Client: The target is the SAV-6107-like HEPN domain-containing protein from Segniliparus.

Target sequence: MKITRTFKHGAMTFVRGSKPGLCGELLRRADARLFAAMEPGDPLERFLRAYQAALGGAGALLVSVEQPGGRRADRNAWARLAKVPGFELWAQHFHRTSKMRALAQAGTADVPDEEQLHGFVRQVGEFLCDVEDFLRAGAGCGAVQSERERKTA

Starting binder: MLRPEARRLEKLLEEIVEKVEADEPVREQLRELVELFEEAFGKLKSGRRARYMVRQMAEYAAMIETHPDKLRYVEGLARDVREAIEEL

Predicted structure:
């Protein structure tokens, strides 16, 4: 029997705004979810945790660029992320992943095997690093017009 | 830049693969690999990237010690290490 001790106020109630500390907190929470996806366990559960980490990263970025107190016309995080210069390909990728996740949870699509899950976890990690770079470079200004710089050697 | 570290990682990885295939213990070699990997990559400009790489490698190393399907995890570990070496 597992007993989980969680603080009640630890629910995902975030005050949206341009607070730099909030973006950092969201990104650290995304880290924890990604680390959990790396641990041994049920492949579908690990896939979900990695996907949730990606959602957390998107949230951290969107908090930094979207107007405080405003309401989002589009509730889809990936559609909103697609409007951020340099993140459209990530948004397309995770939008497809969201559909695959829903199908796998419904039992109508294959759950990723270990190699596919390992690669997905790596992709989410790269995404979170790109989010961190974006946040660091602009302090959340969002004025990136060119593709972000990436080193591959 | 770090060619000696890359060579050390490759040799250690080869030893691990051979011992796993021979069903020999690899606990110490896996520990050494994780430590060397962390040392080699802990100084990357993005500390976040280094933390993810080290953590994912360490989890695969732990699985090699305990999981019945350890060849799958050895293959994943080898892929991760080789890709990481190319970034050094």

Consultant: The structures and binding changes discussed here are all computed predictions, not measurements.

Client: Take E59I+Y60S, in the binder's third helix. Glu59 rests against target Met38, while Tyr60 packs against target His118 and hydrogen-bonds to it.

Consultant: The predicted effect is neutral, so the starting design remains the current lead. Ile59 touches target Met38 and Glu39, while Ser60 only grazes His118. The tyrosine's contacts seem dispensable here, although one mutation could be offsetting the other.

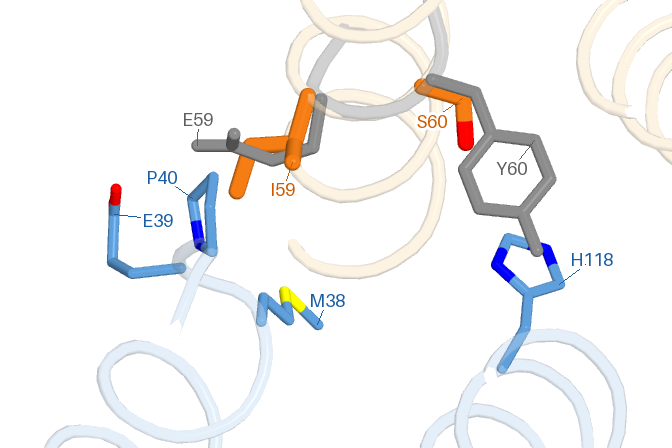
E59I+Y60S near target Met38, Glu39 and His118, with the old binder overlaid on the new pose, old side chains gray, new ones orange and target residues blue. Each close-up shows one of several predicted models, with close polar atoms joined by dashes; a bond that most other predictions lack is treated as absent in the text.

Client: What about R48A? Binder Arg48, in helix 3, lies against target Leu27, Leu128, Cys129 and Glu132, and forms salt bridges with Asp31 and Glu132.

Consultant: The predicted effect is strongly negative, and the variant has no reliable binding pose. Arginine probably does two jobs here: its long stem covers nonpolar surface while its charged tip pairs with two acids. Alanine can do neither.

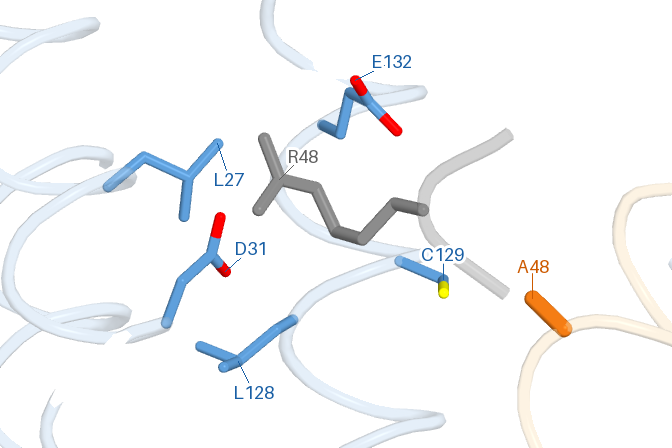
R48A overlaid on the earlier design's pose, with target Leu27, Asp31, Leu128, Cys129 and Glu132.

Client: And R79A? Arg79, in binder helix 4, forms a salt bridge with target Glu115.

Consultant: The predicted effect is negligible, and the current lead stays. Ala79 makes no lasting contact with the target. An isolated salt bridge may be worth little, since water also satisfies both charges.

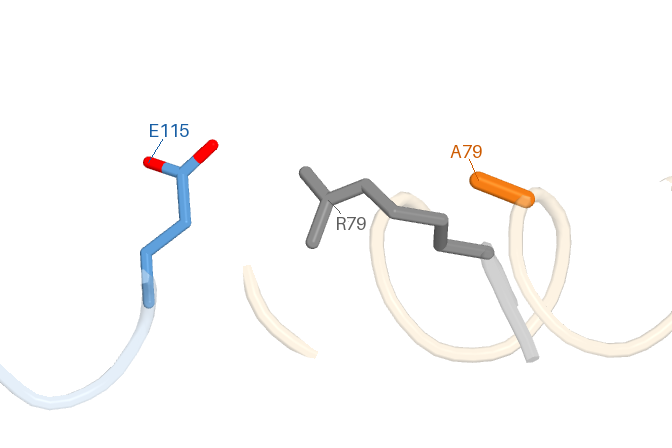
R79A shown with target Glu115.

Client: How does R55G fare? Arg55, in binder helix 3, leans on target Phe35 and Met38 and pairs with Glu39.

Consultant: Its predicted effect is positive, and this variant becomes the current lead. Gly55 just brushes target Met38, but binder Glu59 gains a salt bridge with target Arg46, while also nearing the like-charged Glu114. Removing a bulky side chain may let the helix settle better, even though glycine usually costs helix stability.

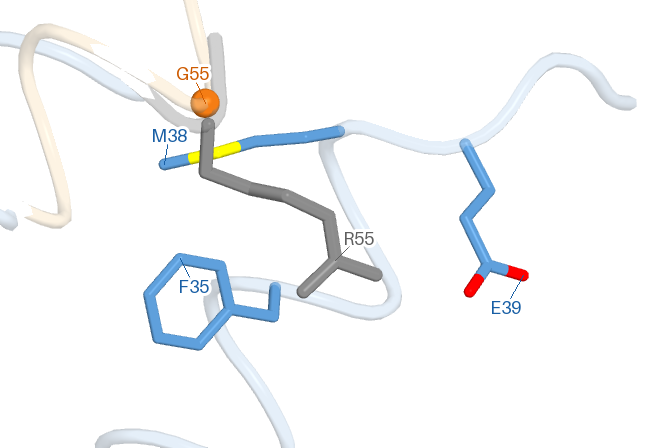
R55G shown with target Phe35, Met38 and Glu39.

Client: Consider Y52L+E59I. Tyr52, in binder helix 3, hydrogen-bonds to target Asp31 and packs against it, Leu34, Phe35, Met38, Gly125, Leu128 and Cys129. Binder Glu59 now pairs with target Arg46, hydrogen-bonds to His118 and sits near Glu114.

Consultant: Here the predicted effect is negative. The pose shifts, Leu52 keeps only target Leu34, Phe35 and Met38, and Ile59 touches only Met38. Binder Arg48 rearranges, and Arg51 loses its salt bridge to target Asp31. Leucine is probably too short to span the tyrosine's site, but the lost polar contacts of Glu59 could also matter.

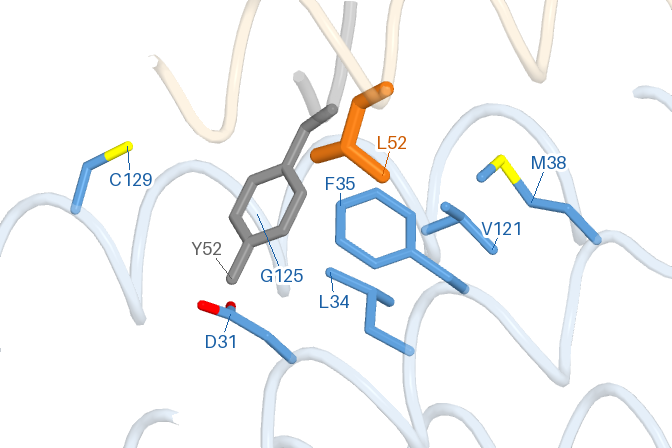
Y52L shown with target Asp31, Leu34, Phe35, Met38 and Gly125.

Client: What does Q56L do? Gln56, in binder helix 3, nestles against target Met38, His118, Val121 and Arg122, hydrogen-bonding to both the backbone and side chain of His118.

Consultant: It has a negative predicted effect. Leu56 touches the same target residues but cannot form the hydrogen bonds. That suggests filling the space is not enough, and this spot needs a polar tip.

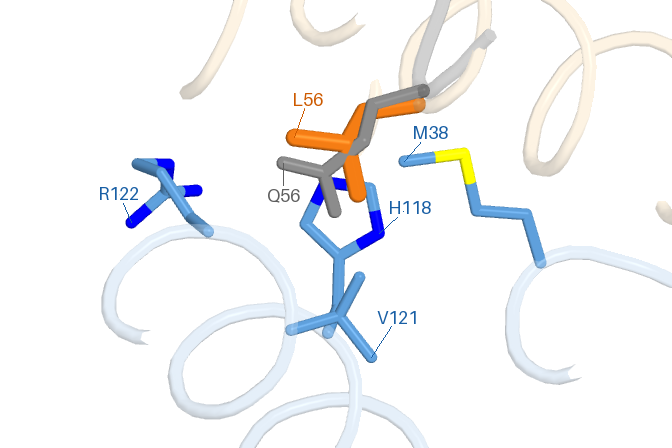
Q56L shown with target Met38, His118, Val121 and Arg122.

Client: Then there is L9S. Leu9, in binder helix 1, has no persistent contact with the target.

Consultant: The predicted effect is large and positive, so L9S joins R55G in the current lead. Ser9 also stays clear of the target. Binder Glu59 gains packing against target His118, while binder Gln56 loses its hydrogen bond to that side chain but keeps the backbone one. These small changes do not explain the gain, which may arise from how the binder's helices sit together.

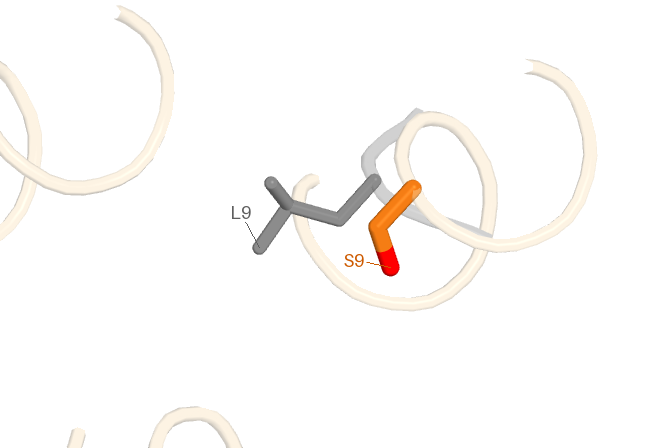
L9S, with the old binder overlaid on the new pose and no target residue close enough to draw.

Client: How about R48N+R49H? Binder Arg48 still bridges target Asp31 and Glu132 and covers the nearby leucines, and its neighbor Arg49 rests on target Cys129.

Consultant: The predicted effect is sharply negative, with no dependable pose. Both replacements are shorter, and neither is reliably positively charged. Losing Arg48 could be enough, as R48A suggests, though His49 may add to the damage.

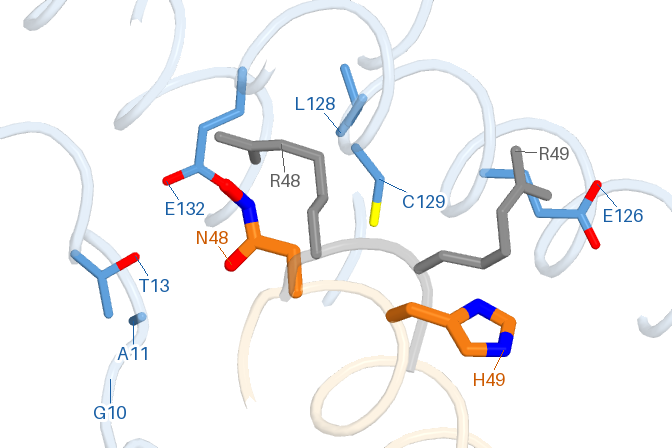
R48N+R49H shown with target Glu126, Leu128, Cys129 and Glu132.

Client: What happens with M63L+E83R? Met63, in binder helix 3, touches target Glu114. Glu83, in helix 4, forms a salt bridge with target Arg122.

Consultant: The pair has a positive predicted effect, and both mutations enter the current lead. Leu63 still touches target Glu114, and Arg83 lies against Arg122 despite their like charges. Binder Asp80 loses its salt bridge to target Arg122, while binder Arg72 gains one with target Asp113. Arginines can stack, and the new bridge may help, but the contacts offer no clear explanation and neither mutation can be credited alone.

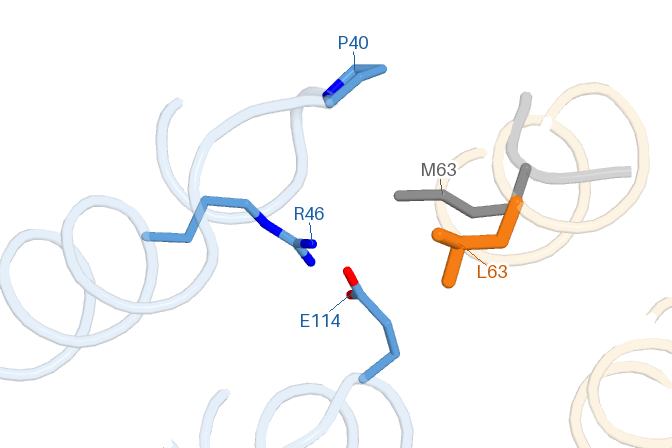
M63L shown with target Pro40, Arg46 and Glu114.

Client: Take Y52I+R72Q. Binder Tyr52 reaches from target Asp31 across to Cys129. Arg72, in binder helix 4, pairs with target Asp113 and Glu115 and packs against the latter.

Consultant: The predicted effect is negative, and by a wide margin. Ile52 keeps target Leu34, Phe35, Met38 and Gly125, but misses Asp31, Leu128 and Cys129. Gln72 has no stable contact, and binder Gln56 comes away from target Met38. A smaller aliphatic residue again seems a poor substitute for tyrosine, though the lost salt bridges may share the blame.

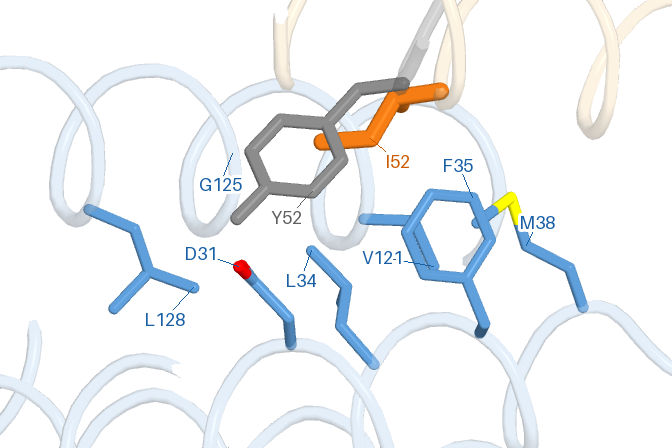
Y52I shown with target Asp31, Leu34, Phe35, Met38, Gly125 and Leu128.

Client: And R48L+Y52F? Both original binder residues bond to target Asp31 and pack against Leu128 and Cys129, and Arg48 also pairs with Glu132.

Consultant: This has a large negative predicted effect. The pose moves: Leu48 keeps much of the packing but has no salt bridges, and Phe52 leaves target Asp31 for Val121 and Arg122. The charge and the hydroxyl probably hold these side chains in register, although their separate contributions are unresolved.

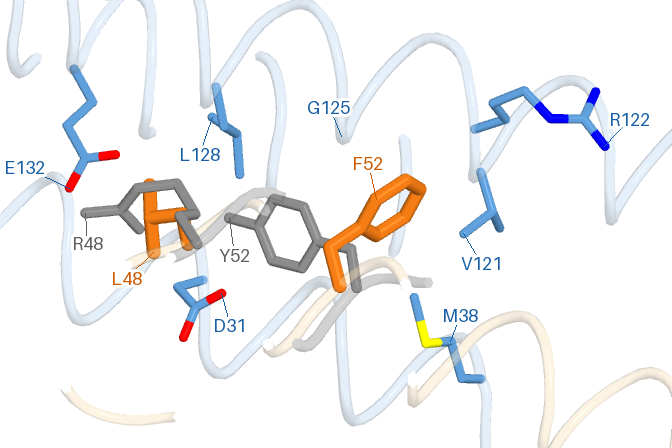
R48L+Y52F shown with target Asp31, Met38, Val121, Arg122, Leu128 and Glu132.

Client: What of D80N? Asp80, in binder helix 4, packs against target His118 and hydrogen-bonds to it.

Consultant: The predicted effect comes out negative. Asn80 retains the hydrogen bond but not the packing. Binder Tyr60 gains a hydrogen bond to target Glu115, while binder Arg72 loses its bridge to target Asp113. A charged carboxylate may be a better partner for the histidine than a neutral amide.

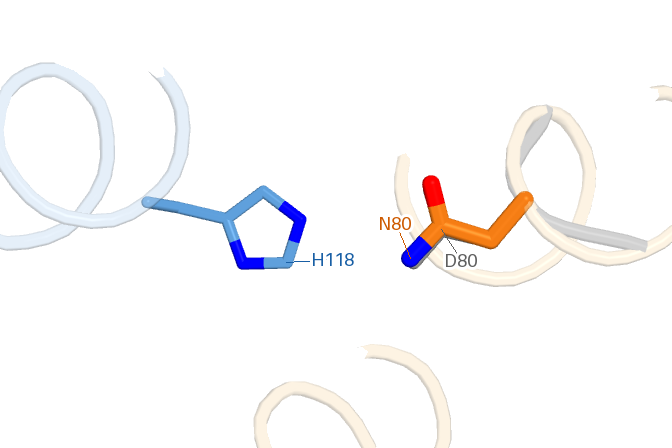
D80N beside target His118, with the old binder overlaid on the new pose.

Client: How does R79Q compare? Binder Arg79 still pairs with target Glu115.

Consultant: The predicted effect is essentially nil, leaving the current lead in place. Gln79 makes no consistent contact with the target. As with alanine, that salt bridge appears optional.

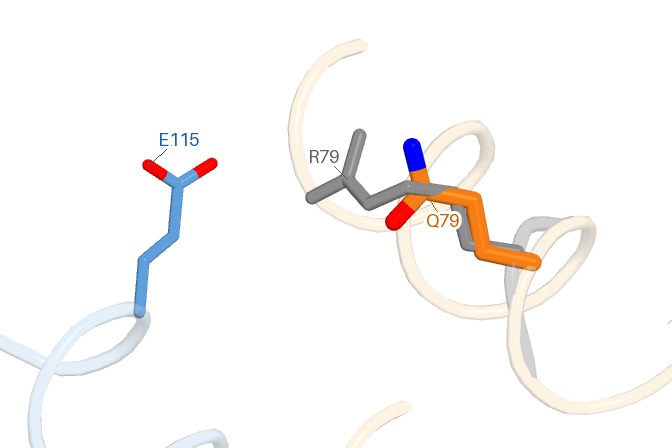
R79Q shown with target Glu115.

Client: What about R49T? Binder Arg49 rests on target Cys129 and now also forms a salt bridge with Glu149.

Consultant: Its predicted effect is negative. Thr49 scarcely reaches target Cys129, the bridge is gone, and binder Tyr52 loses its packing against target Asp31. A long, positive side chain probably suits this acidic area and may steady the neighboring contacts.

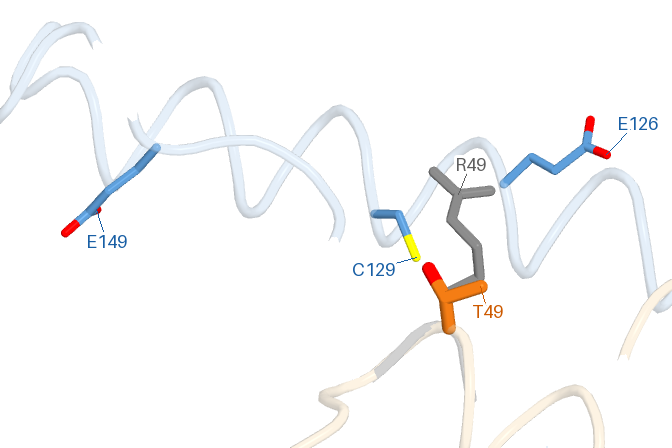
R49T shown with target Glu126, Cys129 and Glu149.

Client: Consider R49G+Q56S. Binder Arg49 contacts target Cys129 and Glu149. Binder Gln56 hydrogen-bonds to the backbone of target His118 and packs against it, Met38, Val121 and Arg122.

Consultant: The predicted effect is heavily negative, and the pose changes. Gly49 hardly touches target Cys129. Ser56 hydrogen-bonds to the side chain of target His118, but loses the backbone bond and the packing. Together with Q56L, this suggests that position 56 needs both reach and polarity, although Gly49 probably contributes to the loss.

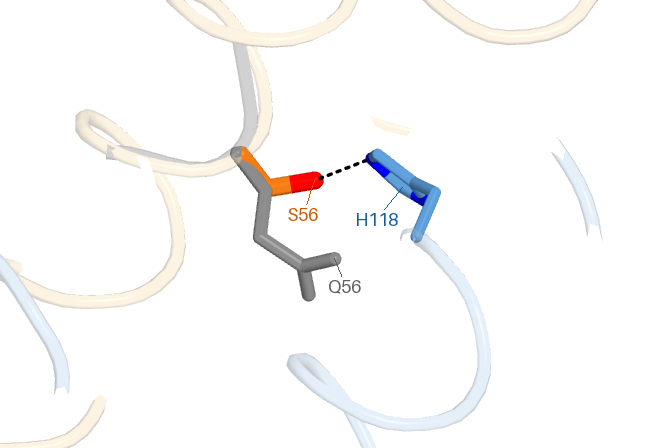
Q56S beside target His118, with the old binder overlaid on the new pose.

Client: And Y60F+L63A? In the current lead, binder Tyr60 packs against target His118, and binder Leu63 against target Glu114.

Consultant: Together they have a negative predicted effect. Phe60 keeps its contact, Ala63 only skims target Glu114, and binder Arg79 loses its apparently optional salt bridge. Since serine was tolerated at 60 in an earlier pair, lost bulk at 63 is the likelier cause, but this variant does not isolate it.

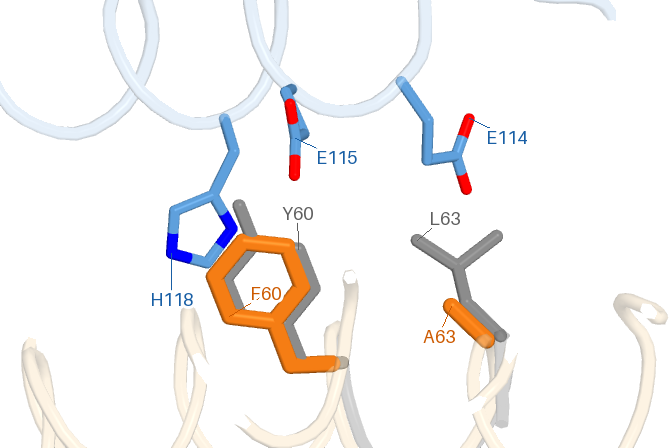
Y60F+L63A shown with target Glu114, Glu115 and His118.

Client: What does R51K do? Arg51, in binder helix 3, now makes only glancing contact with target Asp31 and Phe35.

Consultant: The predicted effect is neutral, so the current lead stands. Lys51 just brushes target Phe35. The charge is preserved at a position that contributes little contact, which probably explains the tolerance.

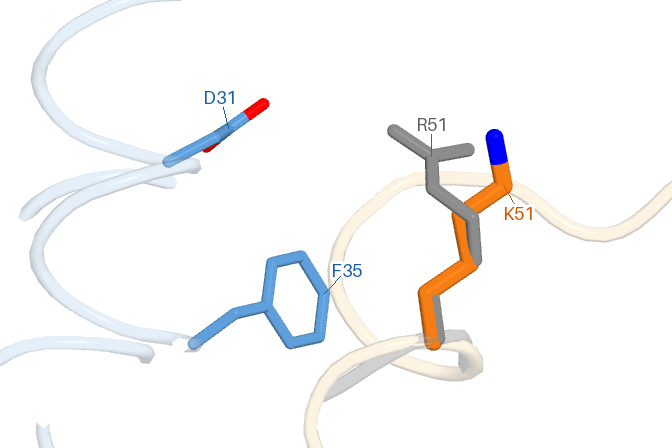
R51K shown with target Asp31 and Phe35.

Client: Which design comes out best overall?

Consultant: The one carrying L9S+R55G+M63L+E83R. Its predicted binding is far better than that of the starting design, and its interface is modelled with confidence.

Final binder: MLRPEARRSEKLLEEIVEKVEADEPVREQLRELVELFEEAFGKLKSGRRARYMVGQMAEYAALIETHPDKLRYVEGLARDVRRAIEEL

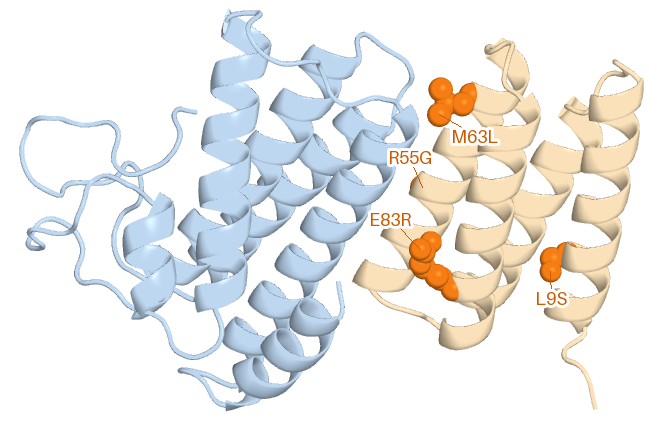
The whole final complex, with the target pale blue, the binder pale orange and side chains that differ from the start as orange spheres.

Client: So what does this target want from a binder?

Consultant: The predictions favor an interface built around helix 3. Position 48 calls for arginine, which covers target Leu27, Leu128 and Cys129 while pairing with Asp31 and Glu132. At binder position 52, tyrosine spans the nonpolar patch around target Leu34, Phe35 and Met38 and bonds to Asp31, though its replacements all came with other mutations. Binder Arg49 adds length and positive charge, Gln56 supplies packing and a hydrogen bond to the backbone of target His118, and Asp80 meets that histidine from helix 4.

They also favor glycine over arginine at binder position 55, serine over leucine at 9, and Leu63 with Arg83 as a pair. Position 79 is tolerant, and 51 accepts lysine. What they disfavor is shortening the side chains at 48, 49, 52 or 56, swapping the polar groups at 48, 52 or 56 for purely hydrophobic ones, and neutralizing Asp80.